# Side-chain changes in a minibinder against a Hahella DUF6795 protein

An arginine on a loop stands out in the largely uncharged site studied here, near a lysine and a short leucine-rich helix. The target was a DUF6795 domain-containing protein from Hahella, possibly a single domain of it, and the binder had 85 residues. All structures and outcomes came from computational prediction, not from an assay.

Target sequence: MLSFSTLAMMSAQDMGVLDMIGKVCLFSEVYGVITYAGEPVSGATVTRWVEWRQKSSDSVRTAQDGSFRLPALYKASLLATLLPIPFRAAQTIYVDVNGTEHLIWSTIKIGPAPNDELAGRPLRFTCELTRERRYVHLGAASIESNCEWR

Starting binder: QDILRRLLFLEDALTQILREFRDALENGDDDDDEEFSFEFEFNEDGFSLYFELENVTRDELNEIVEDFKDDYEEIEEYIREAEAQ

Structure prediction before any mutation:
């Protein structure tokens, strides 16, 4: 477990630059429910990919009610917290149902803070796999998804 | 070139930080109770950096080292790009 002790915060002469504990959020926590034609999809593998410098992945299985959770992913970075360079992390989520892979989420996370993907809203998805994916534009980001979020 | 000067400042700071981390990891033992603490302060050319790690476990420190190595590689790339201008 990565733990930056919070007894002393990082500081710089440019106030606000080190609001974080020296880490960036690559992919915010996701709570979701998967349905197919309105029915929960149980036991499906949900695979998340993230690319920031390197590409990595993790996976979980959906519960009986189709629900799943993916924890937030963080990395420590002085570069990202001290220099005014754009933060961009590529994100995708796939759901495998009986060998058929469904893309449910694809975007570039533009900000390093948790929940920046949806401009501060938590990533709580309901994803109907028979629905066509659509594009949603939020600022500079374009999200391709068949999910609804509340 | 203010961006290049900032990058060189950060590169130098990271070099020293990674040396300190490596030295601490080499001088420690495999005791699960071992915790590491660090305080860094760098000032040069109008740039300053201060940060502190307290009570970080060996596993946590190894993870931070890998993350900061990635930072270092990215800084090198930005420096190469800035110098090619």
């Amino acid at each position: 477990m990565l733990s930056f002790s919070t007894l002393a915060m990082m500081s710089a002469q440019d106030m606000g630059v080190l609001d974080m504990i020296g880490k960036v959020c690559l992919f915010s926590e996701v709570y979701g429910v998967i349905t197919y034609a309105g029915e929960p999809v149980s036991g499906a593998t949900v695979t998340r990919w993230v690319e920031w410098r390197q590409k990595s992945s993790d996976s979980v299985r959906t519960a009986q009610d189709g629900s799943f959770r993916l924890p937030a992913l963080y990395k420590a970075s002085l570069l990202a917290t001290l220099l005014p360079i754009p933060f961009r992390a590529a994100q995708t989520i796939y759901v495998d149902v009986n060998g058929t892979e469904h893309l449910i989420w694809s975007t570039i996370k533009i900000g390093p803070a948790p929940n920046d993907e949806l401009a501060g809203r938590p990533l709580r998805f309901t994803c109907e796999l028979t629905r066509e994916r659509r594009y949603v534009h939020l600022g500079a980001a374009s999200i391709e998804s068949n999910c609804e979020w509340r | 070139q203010d961006i290049l000067r900032r990058l060189l400042f950060l590169e130098d700071a990271l070099t020293q930080i990674l040396r300190e981390f490596r030295d601490a990891l080499e001088n420690g033992d495999d005791d699960d109770d071992e915790e590491f603490s660090f305080e860094f302060e760098f000032n040069e050319d109008g740039f300053s950096l201060y940060f502190e790690l307290e009570n970080v476990t060996r596993d946590e420190l190894n993870e931070i080292v890998e993350d900061f190595k990635d930072d270092y590689e990215e800084i090198e790339e930005y420096i190469r790009e800035a110098e090619a201008q």

In the starting model, binder helices 1 and 2 covered target Leu78, Leu79 and Leu83, while acidic residues on helix 2 met target Arg53 and Lys75. Each round mutated the running best and was compared with it.

## Round 1: L10Y and D67W

The L10Y/D67W variant was predicted to bind far worse. Binder Leu10 (helix 1) had rested against target Leu78, Leu79 and Leu83. Binder Asp67 (helix 2) had formed a salt bridge with target Lys75 and a hydrogen bond to the Ala76 backbone. Either aromatic replacement may have been too bulky, but no reliable complex emerged to show this.

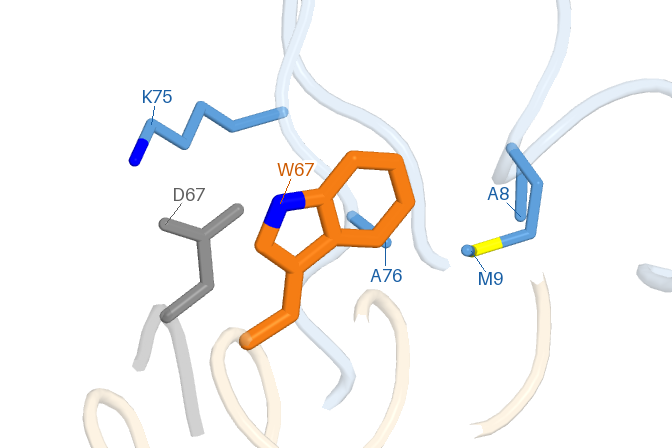
D67W beside target Ala8, Met9, Lys75 and Ala76, with the old side chain gray, the new one orange and target residues blue. Dashes in these pictures mark polar contacts in a single prediction; the description keeps to bonds found in a majority of the models.

## Round 2: I64V and D71E

The computed effect of I64V with D71E on binding was negative. In binder helix 2, Ile64 had made no lasting contact, whereas Asp71 had paired with target Arg53 and hydrogen-bonded to Ser77 and the backbone of Leu78 and Leu79. Glutamate's extra methylene may have disturbed that network, although the variant's placement was uncertain.

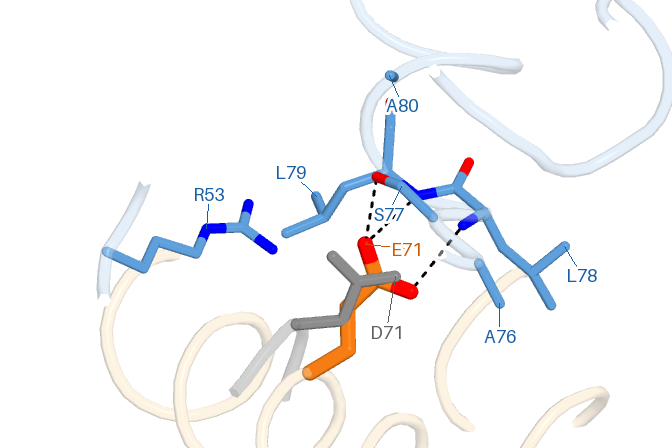
D71E with target Arg53 and Ala76 through Ala80.

## Round 3: I64L and D67Q

I64L with D67Q appeared inconsequential for predicted binding and was not kept. The binder shifted, and its Leu64 reached target Val17. Gln67 gave up the salt bridge to target Lys75 but retained the hydrogen bond to the Ala76 backbone. Either the charge was dispensable or the new nonpolar contact compensated.

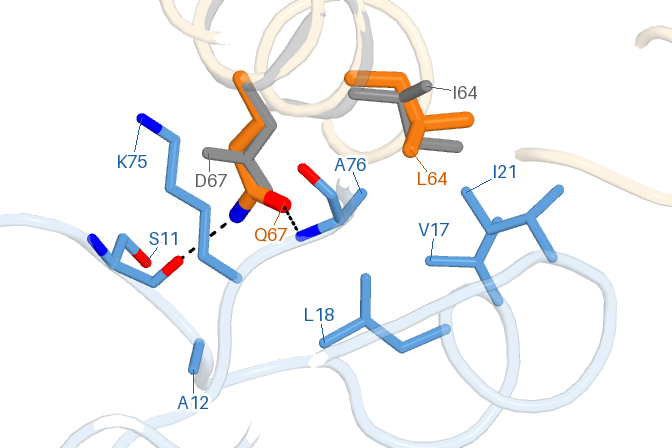
D67Q and I64L near target Val17, Lys75 and Ala76, with the old binder overlaid on the new pose.

## Round 4: E63Q and D71E

Introducing E63Q and D71E gave looser predicted binding. Binder Glu63 (helix 2) had no persistent target partner, and the variant could not be placed reliably. Suspicion fell on the lengthened side chain at position 71, shared with round 2, though neither round isolated it.

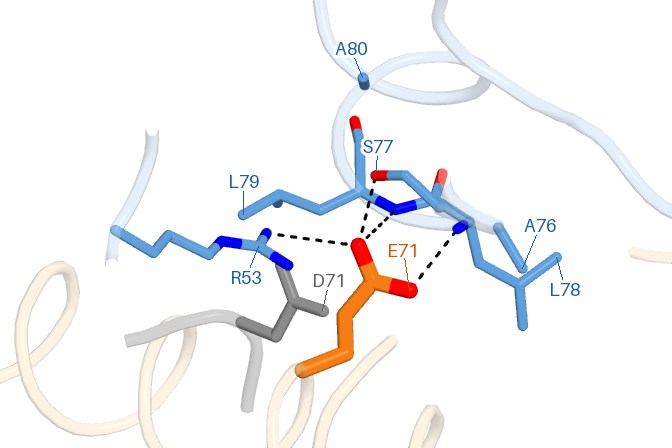
D71E beside target Arg53, Ser77, Leu78 and Leu79.

## Round 5: L49G and D70V

The L49G/D70V variant was predicted to bind about as well and was set aside. Glycine removed the contact of binder Leu49 (strand 2) with target Leu82. Val70 (helix 2) lost aspartate's salt bridge to target Lys75 and lay against Arg53. In the shifted pose, binder Phe42 reached target Leu82 and binder Glu74 paired with target Arg53, perhaps offsetting the losses.

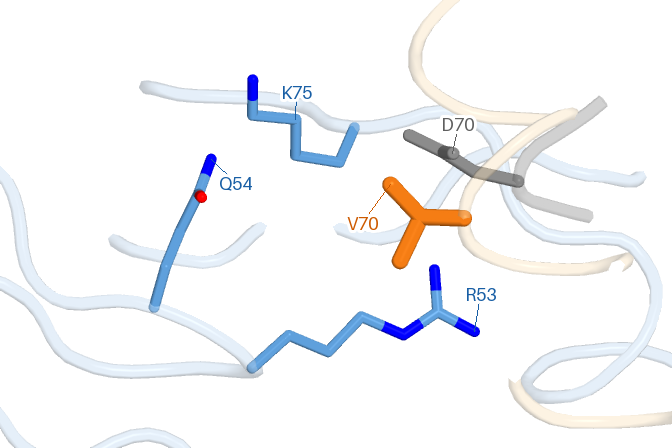
D70V with target Arg53, Gln54 and Lys75.

## Round 6: F51L and D70E

The modelled effect of F51L with D70E on binding was positive, and this became the running best. Binder Phe51 (strand 2) had contacted target Met10, whereas Leu51 only grazed Ala8. Binder Glu70 kept the salt bridge to target Lys75. A longer acid or a smaller strand residue may have suited the shifted pose, but the contacts offered no clear explanation.

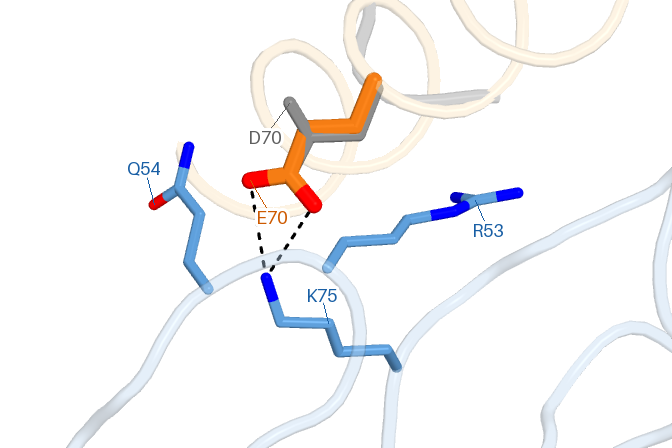
D70E with target Arg53, Gln54 and Lys75, the old binder overlaid on the new pose.

## Round 7: N55L

N55L appeared to make little difference to predicted binding and was dropped. Binder Asn55 (strand 2) had only brushed target Ala12 and Gln13, and leucine found no stable partner, so there was apparently little to lose.

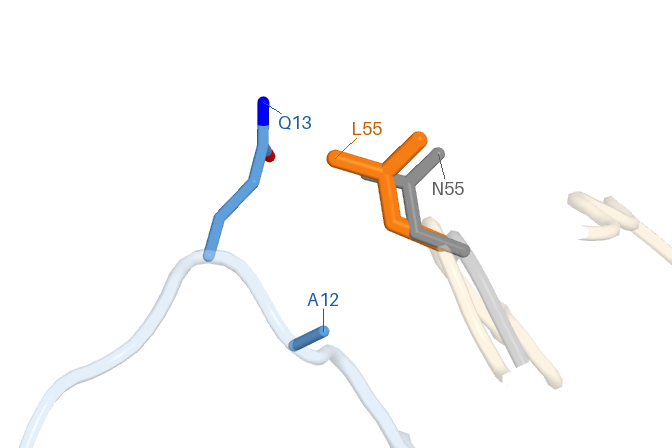
N55L near target Ala12 and Gln13.

## Round 8: E52M and Y78A

Introducing E52M and Y78A loosened predicted binding. Binder Glu52 (strand 2) had shared a backbone hydrogen bond with target Met10, whereas Met52 merely skimmed target Leu7. Alanine removed the ring of binder Tyr78 (helix 2) from target Leu79 and Ile85. The pose moved, and binder Leu7 and Leu14 left target Leu83 and Leu78, respectively. Reduced hydrophobic coverage was a plausible cause.

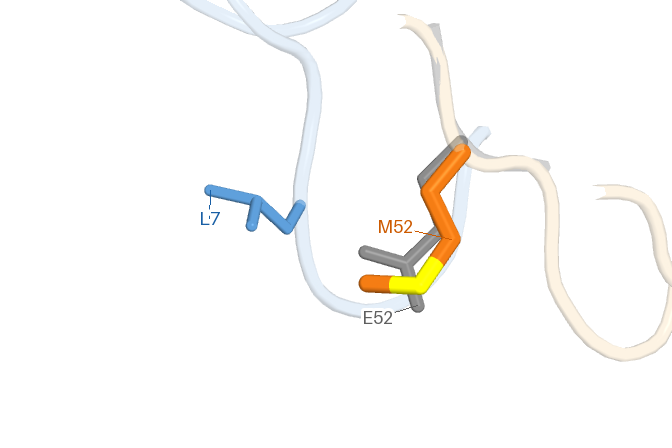
E52M near target Leu7, with the old binder overlaid on the new pose.

## Round 9: E54D and D71E

The E54D/D71E variant was predicted to bind far worse, with no dependable pose. Binder Glu54 (strand 2) had made only marginal contact with target Ala12 and Gln13. Disturbance of the polar network around binder Asp71 again seemed the likelier explanation.

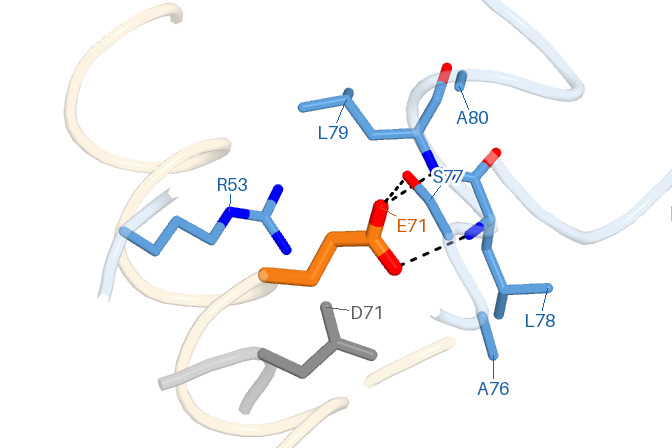
D71E near target Arg53, Ser77, Leu78 and Leu79.

## Round 10: R6Q

The computed effect of R6Q on binding was positive, and it joined the running best. Binder Arg6 (helix 1) had lain against target Leu83, and glutamine kept that contact as the pose adjusted. A shorter, neutral side chain may sit more easily beside a leucine, which offers a charge no partner.

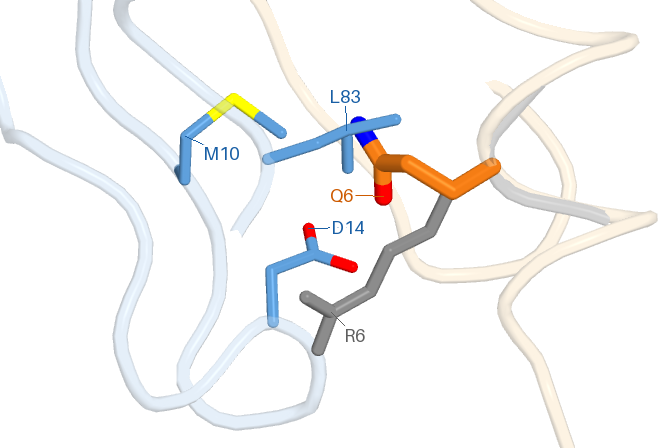
R6Q with target Met10, Asp14 and Leu83, the old binder overlaid on the new pose.

## Round 11: D2E and I3F

D2E with I3F appeared beneficial to predicted binding, and both entered the running best. Neither position, at the start of binder helix 1, had held a lasting contact. In the shifted pose Glu2 still had none, but Phe3 reached target Leu83 and Ile85. The ring probably extended the hydrophobic interface, although it was not tested alone.

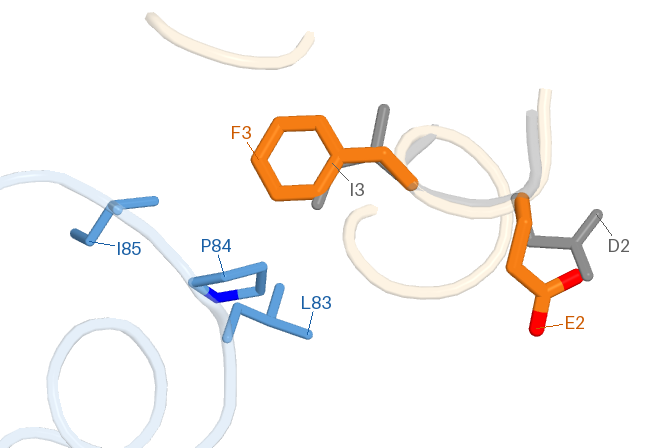
I3F and D2E with target Leu83, Pro84 and Ile85, the old binder overlaid on the new pose.

## Round 12: F47N

Introducing F47N left predicted binding steady, and the running best stood. Binder Phe47 (strand 2) had scarcely reached target Ser5, and asparagine made no sustained contact, while binder Tyr50 gained one with target Leu7. The phenylalanine ring seemed to have contributed little to the interface.

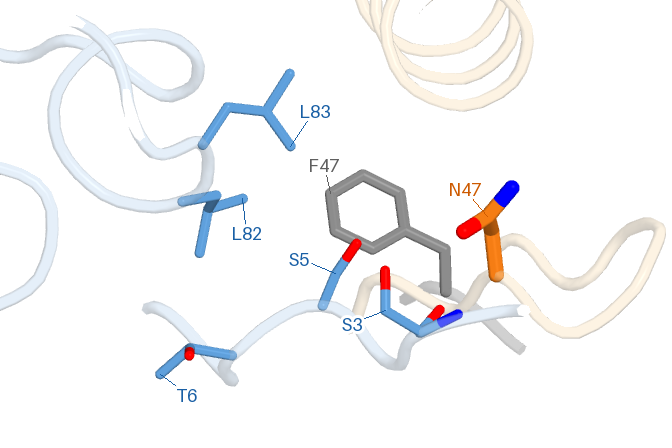
F47N near target Ser3, Ser5, Thr6, Leu82 and Leu83.

## Round 13: L7Y and L49E

The L7Y/L49E variant was predicted to bind far worse. Binder Leu7 (helix 1) had contacted target Leu83, and tyrosine also reached Leu79. Glu49 set a charge against target Leu82, which leucine had lightly touched. As the binder moved, its Phe3, Leu10 and Tyr78 lost target Leu83, Leu78 and Leu79, respectively. Crowding by the ring, an acid on a nonpolar surface, or both could have been responsible.

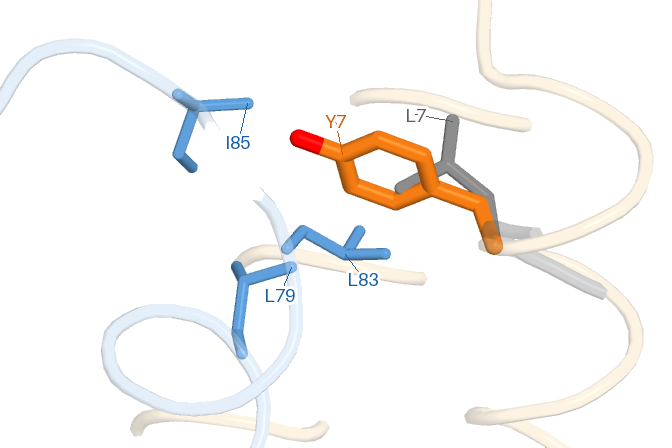
L7Y with target Leu79, Leu83 and Ile85, the old binder overlaid on the new pose.

## Round 14: L49Y and Y50M

The modelled effect of L49Y with Y50M on binding was neutral, and neither was retained. The pose shifted, and on binder strand 2 Tyr49 made fuller contact with target Leu78 and Leu82, while Met50 lost tyrosine's contact with target Ser11. The changes may have cancelled, or both positions may have mattered little.

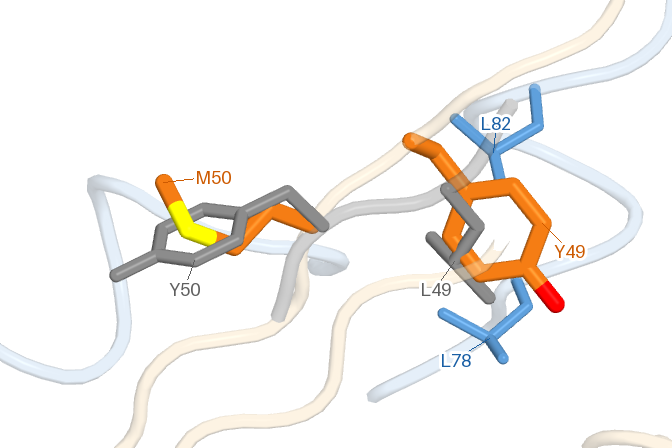
L49Y and Y50M with target Leu78 and Leu82, the old binder overlaid on the new pose.

## Round 15: E35R

E35R appeared inconsequential for predicted binding and was not adopted. This binder loop position had no regular target contact with either charge. Contacts appeared elsewhere, including binder Leu53 with target Met10, without a clear benefit.

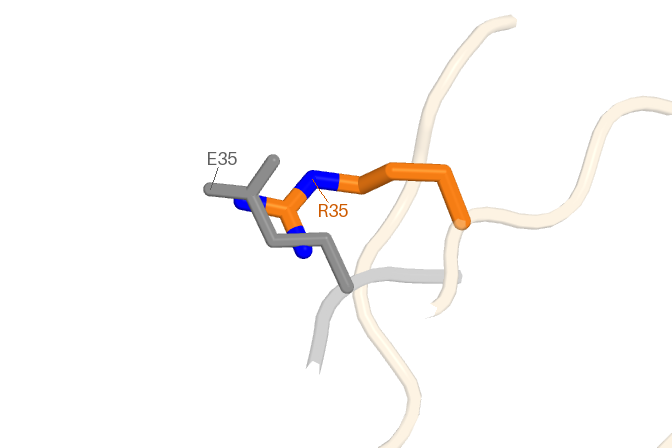
E35R, with no target residue close enough to be drawn.

## Round 16: Y50L and Y78W

With Y50L and Y78W, predicted binding held steady, so the running best remained. Binder Leu50 traded contact with target Ser11 for a glancing one with Met9. Binder Trp78 kept target Ile85 but not Leu79, and binder Glu74 gained a salt bridge to target Arg53. A large ring at position 78 may have preserved coverage that alanine could not.

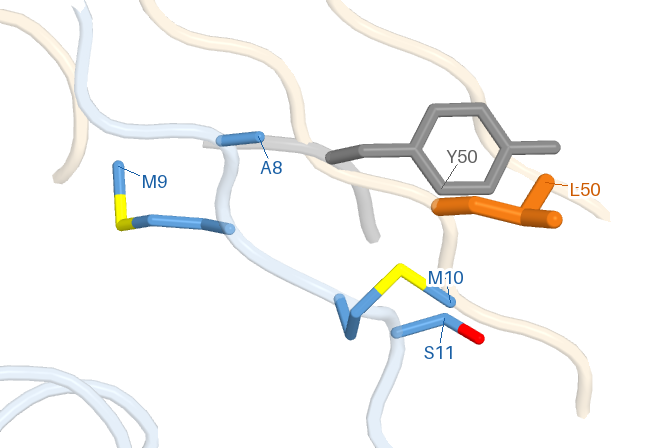
Y50L with target Ala8, Met9, Met10 and Ser11.

## Round 17: E70R and E74T

The E70R/E74T variant was predicted to bind worse. In binder helix 2, Arg70 hydrogen-bonded to target Gln54 but replaced the salt bridge to Lys75 with a nearby like charge. Thr74 kept glutamate's contact with target Leu79 and hydrogen-bonded to Arg53, while binder Leu14 lost target Leu78. Removing acids and adding a base beside this positive patch probably outweighed the new bonds.

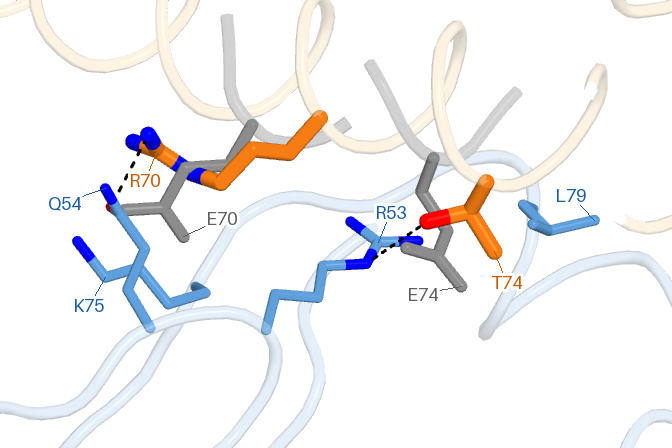
E70R and E74T with target Arg53, Gln54, Lys75 and Leu79.

## Round 18: D71E

The computed effect of D71E alone on binding was strongly negative. Binder Glu71 retained aspartate's bonds to target Arg53, Ser77 and the Leu78 and Leu79 backbone. However, the pose shifted, and binder Asp67 and Phe68 both lost target Ala76. The longer side chain apparently kept its own partners by displacing its neighbours on helix 2.

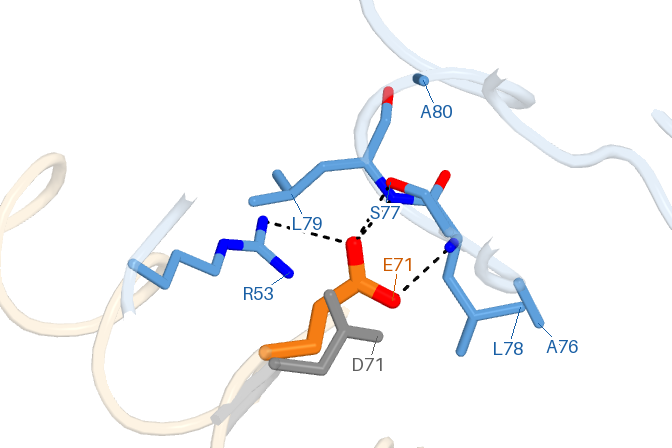
D71E with target Arg53, Ala76, Ser77, Leu78, Leu79 and Ala80.

## What the predictions favor

The overall best design came from round 11 and carried D2E, I3F, R6Q, F51L and D70E. Its interface was modelled with confidence, and it was predicted to bind far better than the starting binder.

Final binder: QEFLRQLLFLEDALTQILREFRDALENGDDDDDEEFSFEFEFNEDGFSLYLELENVTRDELNEIVEDFKEDYEEIEEYIREAEAQ

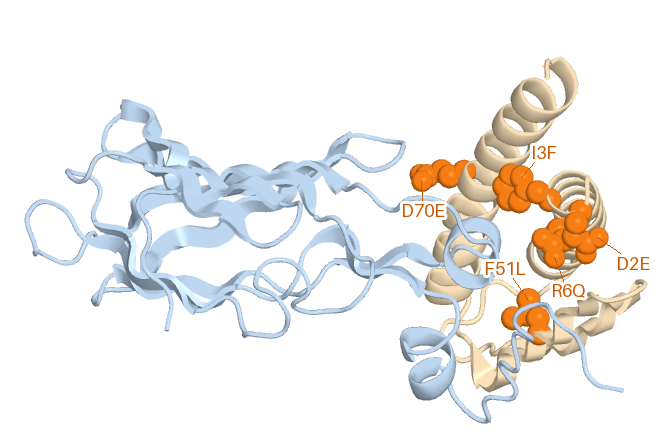
The final complex, with the target pale blue, the binder pale orange and side chains that differ from the start as orange spheres.

The predictions favored aspartate at binder position 71, linking target Arg53, Ser77 and the backbone at the start of the leucine-rich helix. Every variant with glutamate there fared worse. Nearby, they favored a hydrogen-bond acceptor at binder position 67 for the target Ala76 backbone, and glutamate at 70 facing target Lys75, although a variant with valine there had held level.

Target Leu78, Leu79, Leu83 and Ile85 called for hydrophobic cover, supplied by binder Leu7, Leu10, Leu14, Phe68 and Ile75, with aromatic rings at 3 and 78. Neutral glutamine was preferred to arginine at binder position 6, while positions 35, 47, 50 and 55 tolerated the changes tried. Paired mutations argued more tentatively against extra bulk at binder positions 7, 10 and 67, an acid at 49, a small residue at 78 and a positive charge at 70.